The starting design is an antibody Fv modelled against a DUF2958 domain-containing protein from Candidatus Sulfurimonas baltica, with both chains touching the target.

Target: MKLMTEELKKQFPKLGATDGQPMRERVVYAKFFDPSGSWTWYAFEFDTKDEFFGLVDGFEKELGSFSLREMQSVKGPFGLGIERDLYFGQPKVGDIKRLAEWLKDWEDAEKRYG

Starting design: VH: QVQLQESGPGLVKPSETLSLTCTVSGFSARRNSVHWVRQAPGKGLEWLGVIFNSGSTTYNTPFTSRLTISVDTSKNQFSLKLSSVTAADTAVYYCARPTVMVLQHWGQGTLVTVSS VL: EIVLTQSPDFQSVTPKEKVTITCRASQSVNSYLHWYQQKPDQSPKLLIKHASVLESGIPSRFSGSGSGTDFTLTINSLEAEDAATYYCQQFNSLPLTFGQGTKLEIK

Folding the sequences together gives this model.
Amino acid sequence: MKLMTEELKKQFPKLGATDGQPMRERVVYAKFFDPSGSWTWYAFEFDTKDEFFGLVDGFEKELGSFSLREMQSVKGPFGLGIERDLYFGQPKVGDIKRLAEWLKDWEDAEKRYG
Amino acid sequence: QVQLQESGPGLVKPSETLSLTCTVSGFSARRNSVHWVRQAPGKGLEWLGVIFNSGSTTYNTPFTSRLTISVDTSKNQFSLKLSSVTAADTAVYYCARPTVMVLQHWGQGTLVTVSS
Amino acid sequence: EIVLTQSPDFQSVTPKEKVTITCRASQSVNSYLHWYQQKPDQSPKLLIKHASVLESGIPSRFSGSGSGTDFTLTINSLEAEDAATYYCQQFNSLPLTFGQGTKLEIK
Repeated sequence: MKLMTEELKKQFPKLGATDGQPMRERVVYAKFFDPSGSWTWYAFEFDTKDEFFGLVDGFEKELGSFSLREMQSVKGPFGLGIERDLYFGQPKVGDIKRLAEWLKDWEDAEKRYG
Repeated sequence: QVQLQESGPGLVKPSETLSLTCTVSGFSARRNSVHWVRQAPGKGLEWLGVIFNSGSTTYNTPFTSRLTISVDTSKNQFSLKLSSVTAADTAVYYCARPTVMVLQHWGQGTLVTVSS
Repeated sequence: EIVLTQSPDFQSVTPKEKVTITCRASQSVNSYLHWYQQKPDQSPKLLIKHASVLESGIPSRFSGSGSGTDFTLTINSLEAEDAATYYCQQFNSLPLTFGQGTKLEIK
């Protein structure tokens, strides 16, 4: 399973480019997941080399940086690694039902902090 | 170059509050979580808690009533406060930054001694 | 909470020997098990991540294996600089937990 392609690489904005965009309008250009567990990564930005920025659904849902090379190196039980969801498309955060509660909380917090 | 550096008073009296700072560079506190780990002299590593970049925290069970972890994103600093300390809280305290499901980057650690 | 039990607690070994350290988890941690090396007065240094992936800059004499509950760190042809305490650590669930440590001494 290829996590990145040359075509997909070109679609990502660079690191920092989504700062200031309303969270609900940010595009998830790729979704990655660990089929051996529950961890999911929703990528917003990529530096064309290794570093993503996006939403990490791990212990909690939080914004964070994560490495392409490190994800490619993960080997789970039965040889399963991290995969890219080929059927996910490139929705906006506001259109992803699984993220709706998190998004509401995030937007409420944004109003408090400015 | 990712770097984390702990700082604090070195010596704290029993029953007082231990207060530490983790100053980070090479990454933004706004975009990353930080974990705290400690190690009593001659003992193993003990996870204390995490602050997520949302400001949400999770603490290890023994510390839930005494531990506060916070972040000041404008200063790129994380803070730890542990109240009501005893000699059992004497340890080297580390802050650490996770990447993909691993604590990748660690500070040098700072020794805090609890003594009268 | 997931308890990690290392074996042995302590081992005195001769240079050039093969050393095996085990880590057993009280419940599955998938492959989210990592190994750290710690020398006196230093912070832990990541050796092996995700059970089997050698960290950049770590000598190839180190290797890791396992998944689920049973994990092994192997040092082929031990060198004097490998005298240290070794910890396994799981990142499967909070609270994060460490093994109790394995201290290696060189003789």

Numbering runs sequentially along each chain. Heavy-chain CDR-H3 lies against the target's helical Glu70 and Met71 and nearby Trp39 and Trp41. CDR-H2 meets the strand at Glu62 and Leu63, while CDR-H1 reaches Asp19 and Glu45. Both chains gather around target Phe59. Every structure and outcome here is computed, with no laboratory measurement behind it.

## Light-chain Asn30 to Phe

Asn30, in CDR-L1, grazes target Ser36. Against the running best, here the starting design, Phe is predicted to be equivalent. The ring also only brushes Ser36, apparently finding little to pack against. Ties leave the running best unchanged.

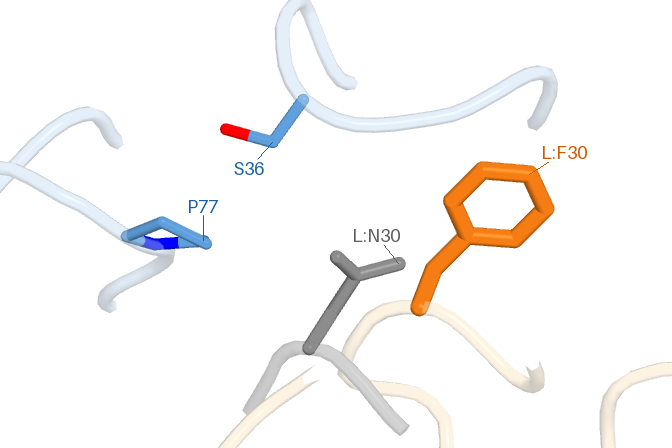
Light-chain Asn30 (gray) to Phe (orange), with target Ser36 and Pro77 in blue. Only one of the repeated predictions is pictured each time, with dashes for its possible hydrogen bonds; the discussion ignores those that don't recur across predictions.

## Heavy-chain Val100 to Tyr

Val100, in CDR-H3, rests on target Glu70 and Met71, its backbone hydrogen-bonded to Glu70. With Tyr, engagement will likely be severely impaired. The ring additionally reaches target Trp41, Phe66 and Val74, but the Glu70 bond disappears, as does the backbone bond from heavy-chain Asn53 to target Glu62. Its bulk probably displaces the binder.

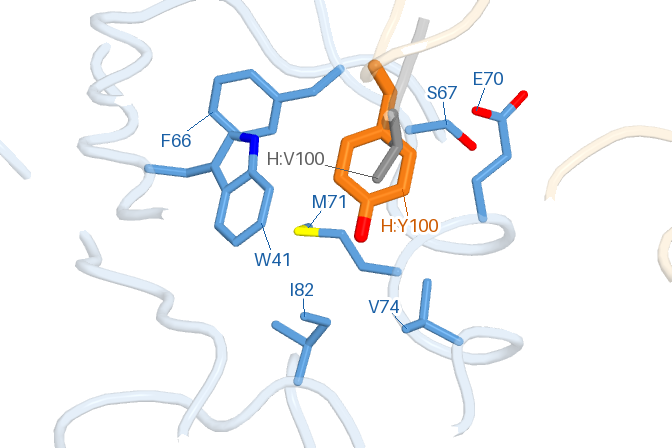
Heavy-chain Val100 to Tyr, with target Trp41, Phe66, Glu70 and Met71.

## Heavy-chain Gln104 to Arg

Gln104, in CDR-H3, scarcely reaches target Glu70. The replacement spares predicted affinity. Arg forms a salt bridge with Glu70, whose benefit may be offset by the cost of desolvating both charges.

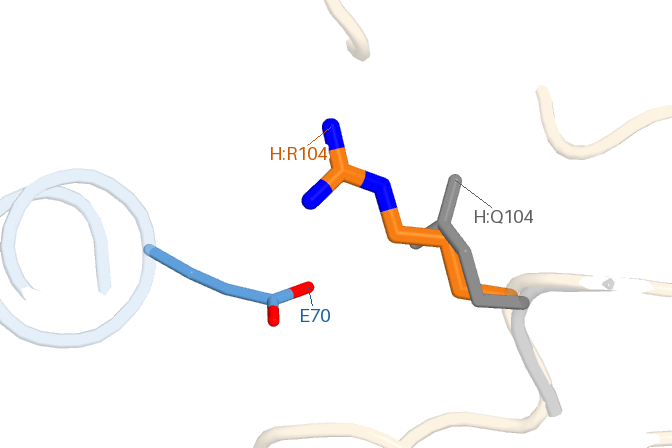
Heavy-chain Gln104 to Arg, with target Glu70.

## Light-chain Phe91 to Pro

Phe91, in CDR-L3, lies against target Trp39 and Phe59. This candidate is predicted to be worse than the running best. Pro hardly reaches either ring, and CDR-H3 loses packing against target Met71 and Trp41, suggesting that Phe also supports the neighbouring loop.

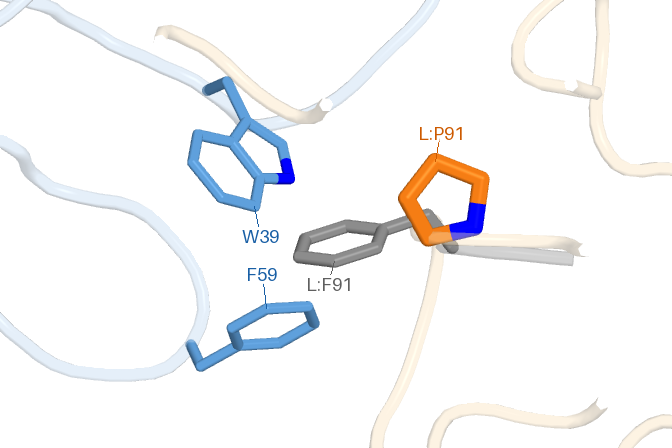
Light-chain Phe91 to Pro, with target Trp39 and Phe59.

## Heavy-chain Arg31 to His

Arg31, in CDR-H1, forms salt bridges with target Asp19 and Glu45 and leans on Phe53. If the binder takes on His, engagement will likely be preserved. His keeps the Phe53 contact and pairs backbone to backbone with target Ser65, so the salt bridges seem dispensable.

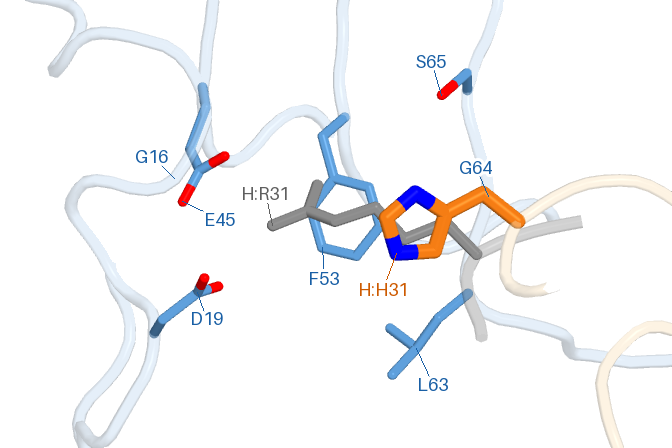
Heavy-chain Arg31 to His, with target Asp19, Glu45, Phe53 and Ser65.

## Light-chain Ser93 to Asp

Ser93, in CDR-L3, skims target Phe59. The replacement leaves modelled affinity about the same. Asp is equally peripheral, probably too loosely engaged for its charge to matter.

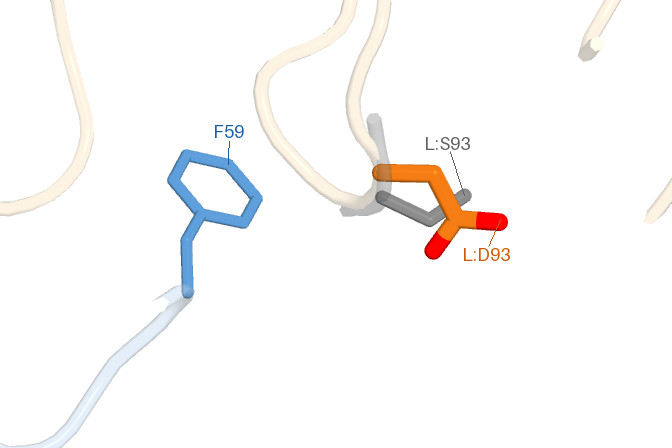
Light-chain Ser93 to Asp, with target Phe59.

## Heavy-chain Val100 to His

Val100 still sits on target Glu70 and Met71. Against the running best, His is computed to be worse. It hydrogen-bonds to Glu70 and reaches Trp41 and Phe66, yet heavy-chain Asn53 loses its bond to target Glu62 and light-chain Tyr32 its packing against target Asp34. Tyr caused the same losses, suggesting that a ring fits here only by disturbing distant contacts.

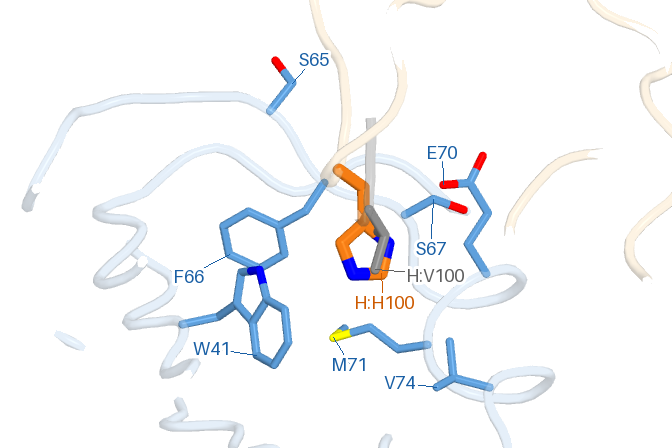
Heavy-chain Val100 to His, with target Trp41, Phe66, Glu70 and Met71.

## Heavy-chain Asn53 to Thr

Asn53, in CDR-H2, bonds through its backbone to target Glu62, touches Leu63 and bonds to that residue's backbone. With Thr, engagement will likely be enhanced. Thr retains these contacts and adds a hydrogen bond to Glu62, its short, hydroxyl-bearing side chain apparently suiting the strand. This candidate becomes the running best.

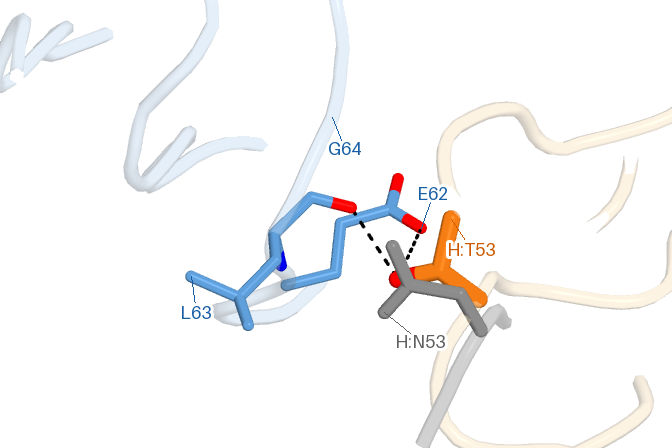
Heavy-chain Asn53 to Thr, with target Glu62, Leu63 and Gly64.

## Heavy-chain Asn32 to Leu

Asn32, in CDR-H1, just brushes target Ser65. The replacement compromises predicted affinity. Leu finds no lasting contact; heavy-chain Phe27 now touches target Glu51 and Ser65, while heavy-chain Arg31 loses a backbone bond to Ser65. The loop may have shifted.

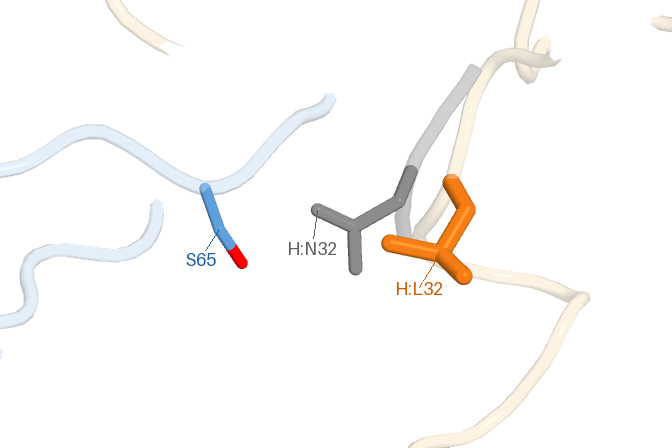
Heavy-chain Asn32 to Leu, with target Ser65.

## Light-chain Val53 to Gln

Val53, in CDR-L2, only grazes target Ser73 in the running best. The Gln candidate is predicted to be equivalent. It bonds to the Ser73 backbone and lies along Ser73, Val74 and Lys75, gains perhaps cancelled by immobilising a flexible side chain.

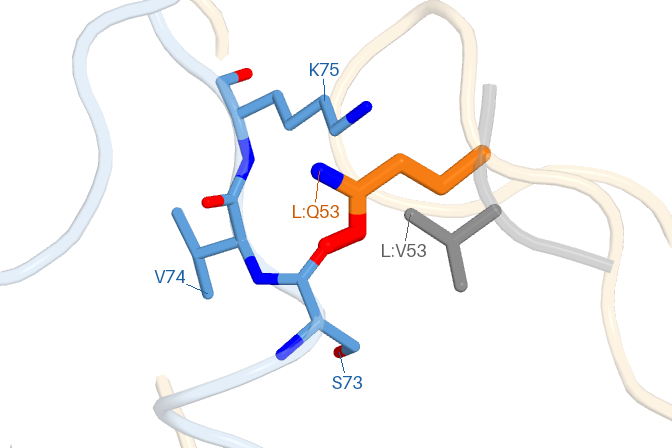
Light-chain Val53 to Gln, with target Ser73, Val74 and Lys75.

## Heavy-chain Thr99 to Ile

Thr99, in CDR-H3, initially hydrogen-bonded to target Glu70, makes only marginal contact with it in the running best. If the binder takes on Ile, engagement will likely be enhanced. Ile settles against Glu70, plausibly covering the glutamate's aliphatic stem while retaining threonine's beta branch. It joins Thr53 in the running best.

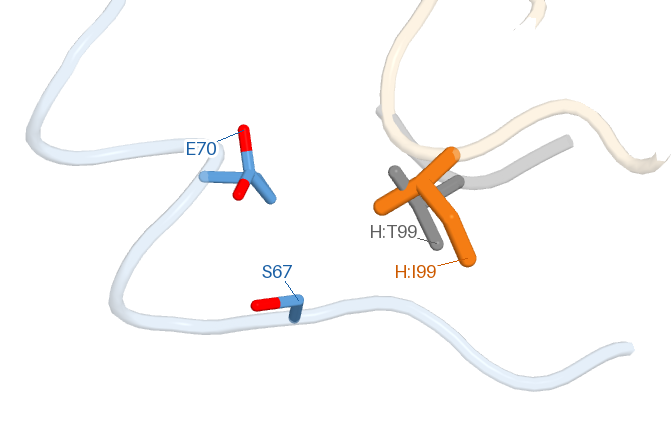
Heavy-chain Thr99 to Ile, with target Ser67 and Glu70.

## Light-chain Tyr32 to Ala

Tyr32, in CDR-L1, hydrogen-bonds to target Asp34 and rests against Asp34 and Trp39. The replacement spares predicted affinity. Ala makes no persistent contact, so the contacts do not explain this tolerance. Tyr stays.

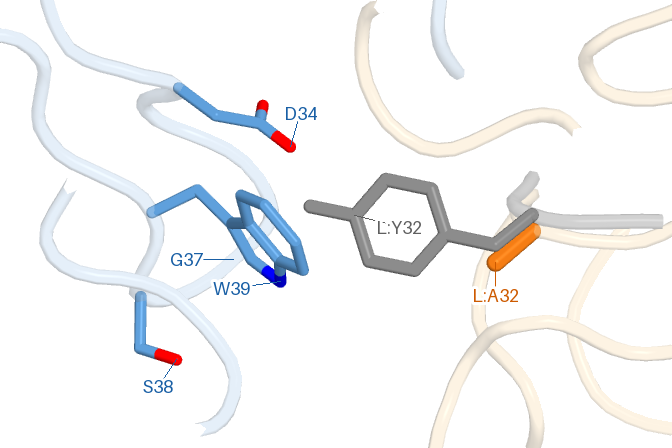
Light-chain Tyr32 to Ala, with target Asp34 and Trp39.

## Heavy-chain Thr53 to His

Thr53 holds target Glu62 through backbone and side chain, and bonds to the Leu63 backbone. His is predicted to be far worse than the running best. It presses against both residues and keeps the Leu63 bond, but the Glu62 bonds vanish, along with that between heavy-chain Ser54 and target Glu60. The ring probably crowds the loop away from its partners.

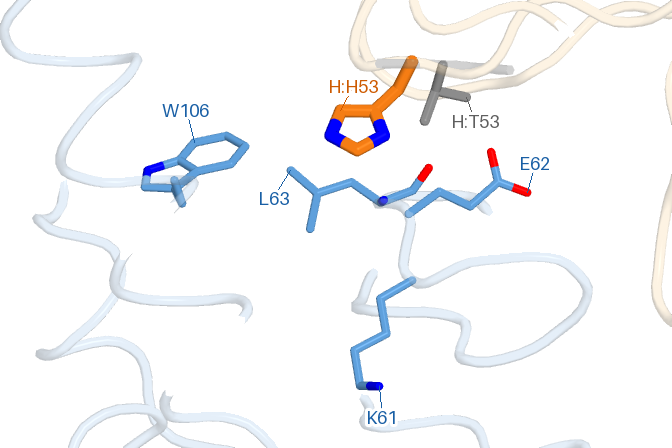
Heavy-chain Thr53 to His, with target Glu62 and Leu63.

## Light-chain Tyr32 to Phe

Tyr32 offers target Asp34 a hydrogen bond and packs against it and Trp39. With Phe, engagement will likely be impaired. The ring loses that bond and merely skims Asp34 and Val74. Since Ala is tolerated, the missing bond alone seems insufficient; a bulky nonpolar group beside the carboxylate may cost more than a gap that water can fill.

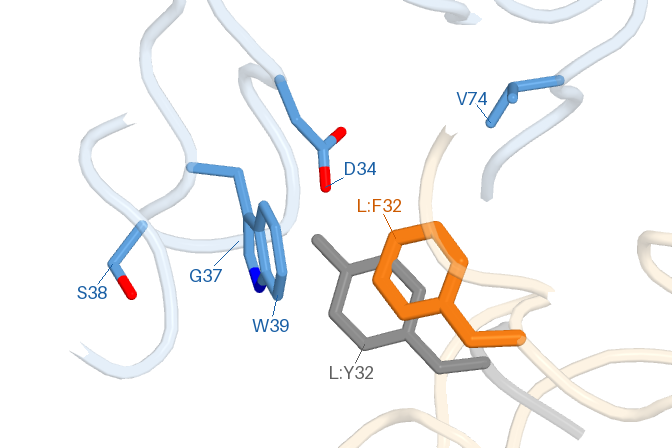
Light-chain Tyr32 to Phe, with target Asp34, Trp39 and Val74.

## Heavy-chain Met101 to Leu

Met101, in CDR-H3, nestles against target Trp39 and Trp41. The replacement preserves computed affinity. Leu touches both tryptophans too, suggesting that either hydrophobic side chain suffices.

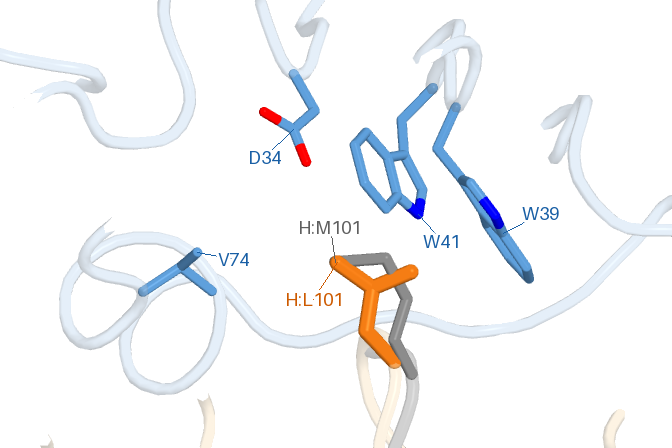
Heavy-chain Met101 to Leu, with target Trp39 and Trp41.

## Heavy-chain Phe52 to Tyr

Phe52, in CDR-H2, spans target Phe59, Glu60 and Glu62. Against the running best, Tyr is modelled as equivalent. Contact with Phe59 lapses, as does the bond from heavy-chain Ser54 to target Glu60, but the ring still covers both glutamates, which may be enough.

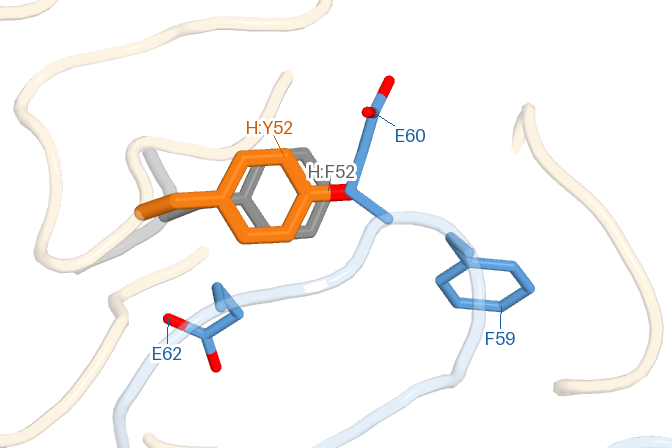
Heavy-chain Phe52 to Tyr, with target Phe59, Glu60 and Glu62.

## Heavy-chain Asn32 to Thr

Asn32 still makes only glancing contact with target Ser65. The replacement lowers expected affinity. Thr, like Leu, has no stable target contact. The contacts explain little, though losses with two such different residues suggest that Asn helps shape CDR-H1.

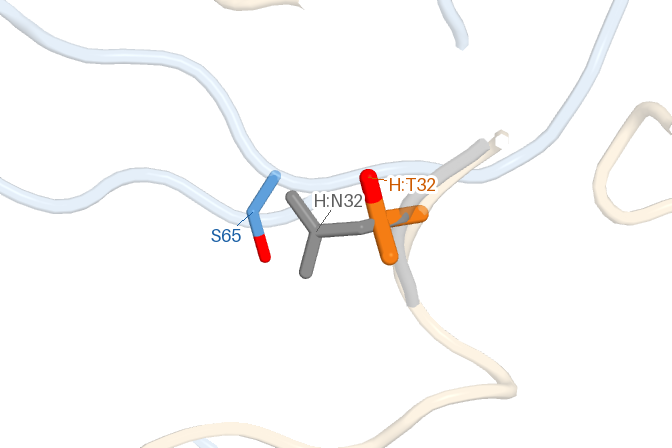
Heavy-chain Asn32 to Thr, with target Ser65.

## The overall best and what the target favors

The best design carries heavy-chain Asn53 to Thr and Thr99 to Ile. It is predicted to be far better than the start, with a confidently modelled interface.

Final design: VH: QVQLQESGPGLVKPSETLSLTCTVSGFSARRNSVHWVRQAPGKGLEWLGVIFTSGSTTYNTPFTSRLTISVDTSKNQFSLKLSSVTAADTAVYYCARPIVMVLQHWGQGTLVTVSS VL: EIVLTQSPDFQSVTPKEKVTITCRASQSVNSYLHWYQQKPDQSPKLLIKHASVLESGIPSRFSGSGSGTDFTLTINSLEAEDAATYYCQQFNSLPLTFGQGTKLEIK

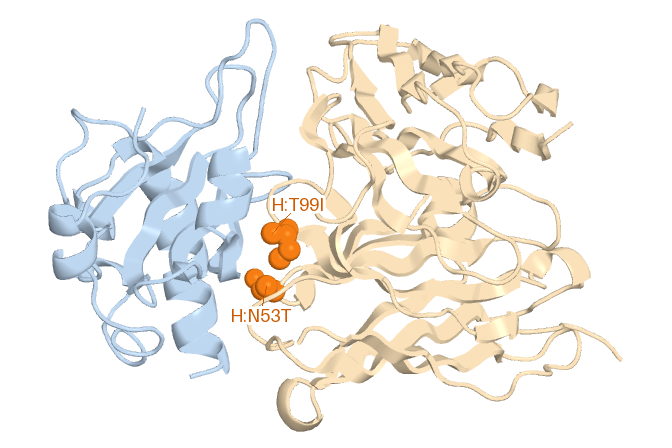
The final complex, with the target pale blue, the binder pale orange, and heavy-chain Thr53 and Ile99 as orange spheres.

The predictions favor aliphatic CDR-H3 side chains against target Glu70, Met71, Trp39 and Trp41: Ile at heavy-chain 99, compact Val at 100, and Met or Leu at 101. Beside the target's Glu62 strand, they favor small, hydrogen-bonding Thr at heavy-chain 53, with Phe or Tyr at 52. Light-chain Phe91 supplies aromatic packing against target Trp39 and Phe59; light-chain Leu94 and Leu96 also touch Phe59 but are untested. Near target Asp34, light-chain 32 accepts Tyr or Ala.

The same predictions argue against the rings tried at heavy-chain 53 and 100, Pro at light-chain 91, Phe at light-chain 32, and exchanging heavy-chain Asn32 for Leu or Thr. Adding or removing the tested salt bridges changes little. This target appears to reward close-fitting side chains that leave the surrounding packing and hydrogen bonds in place.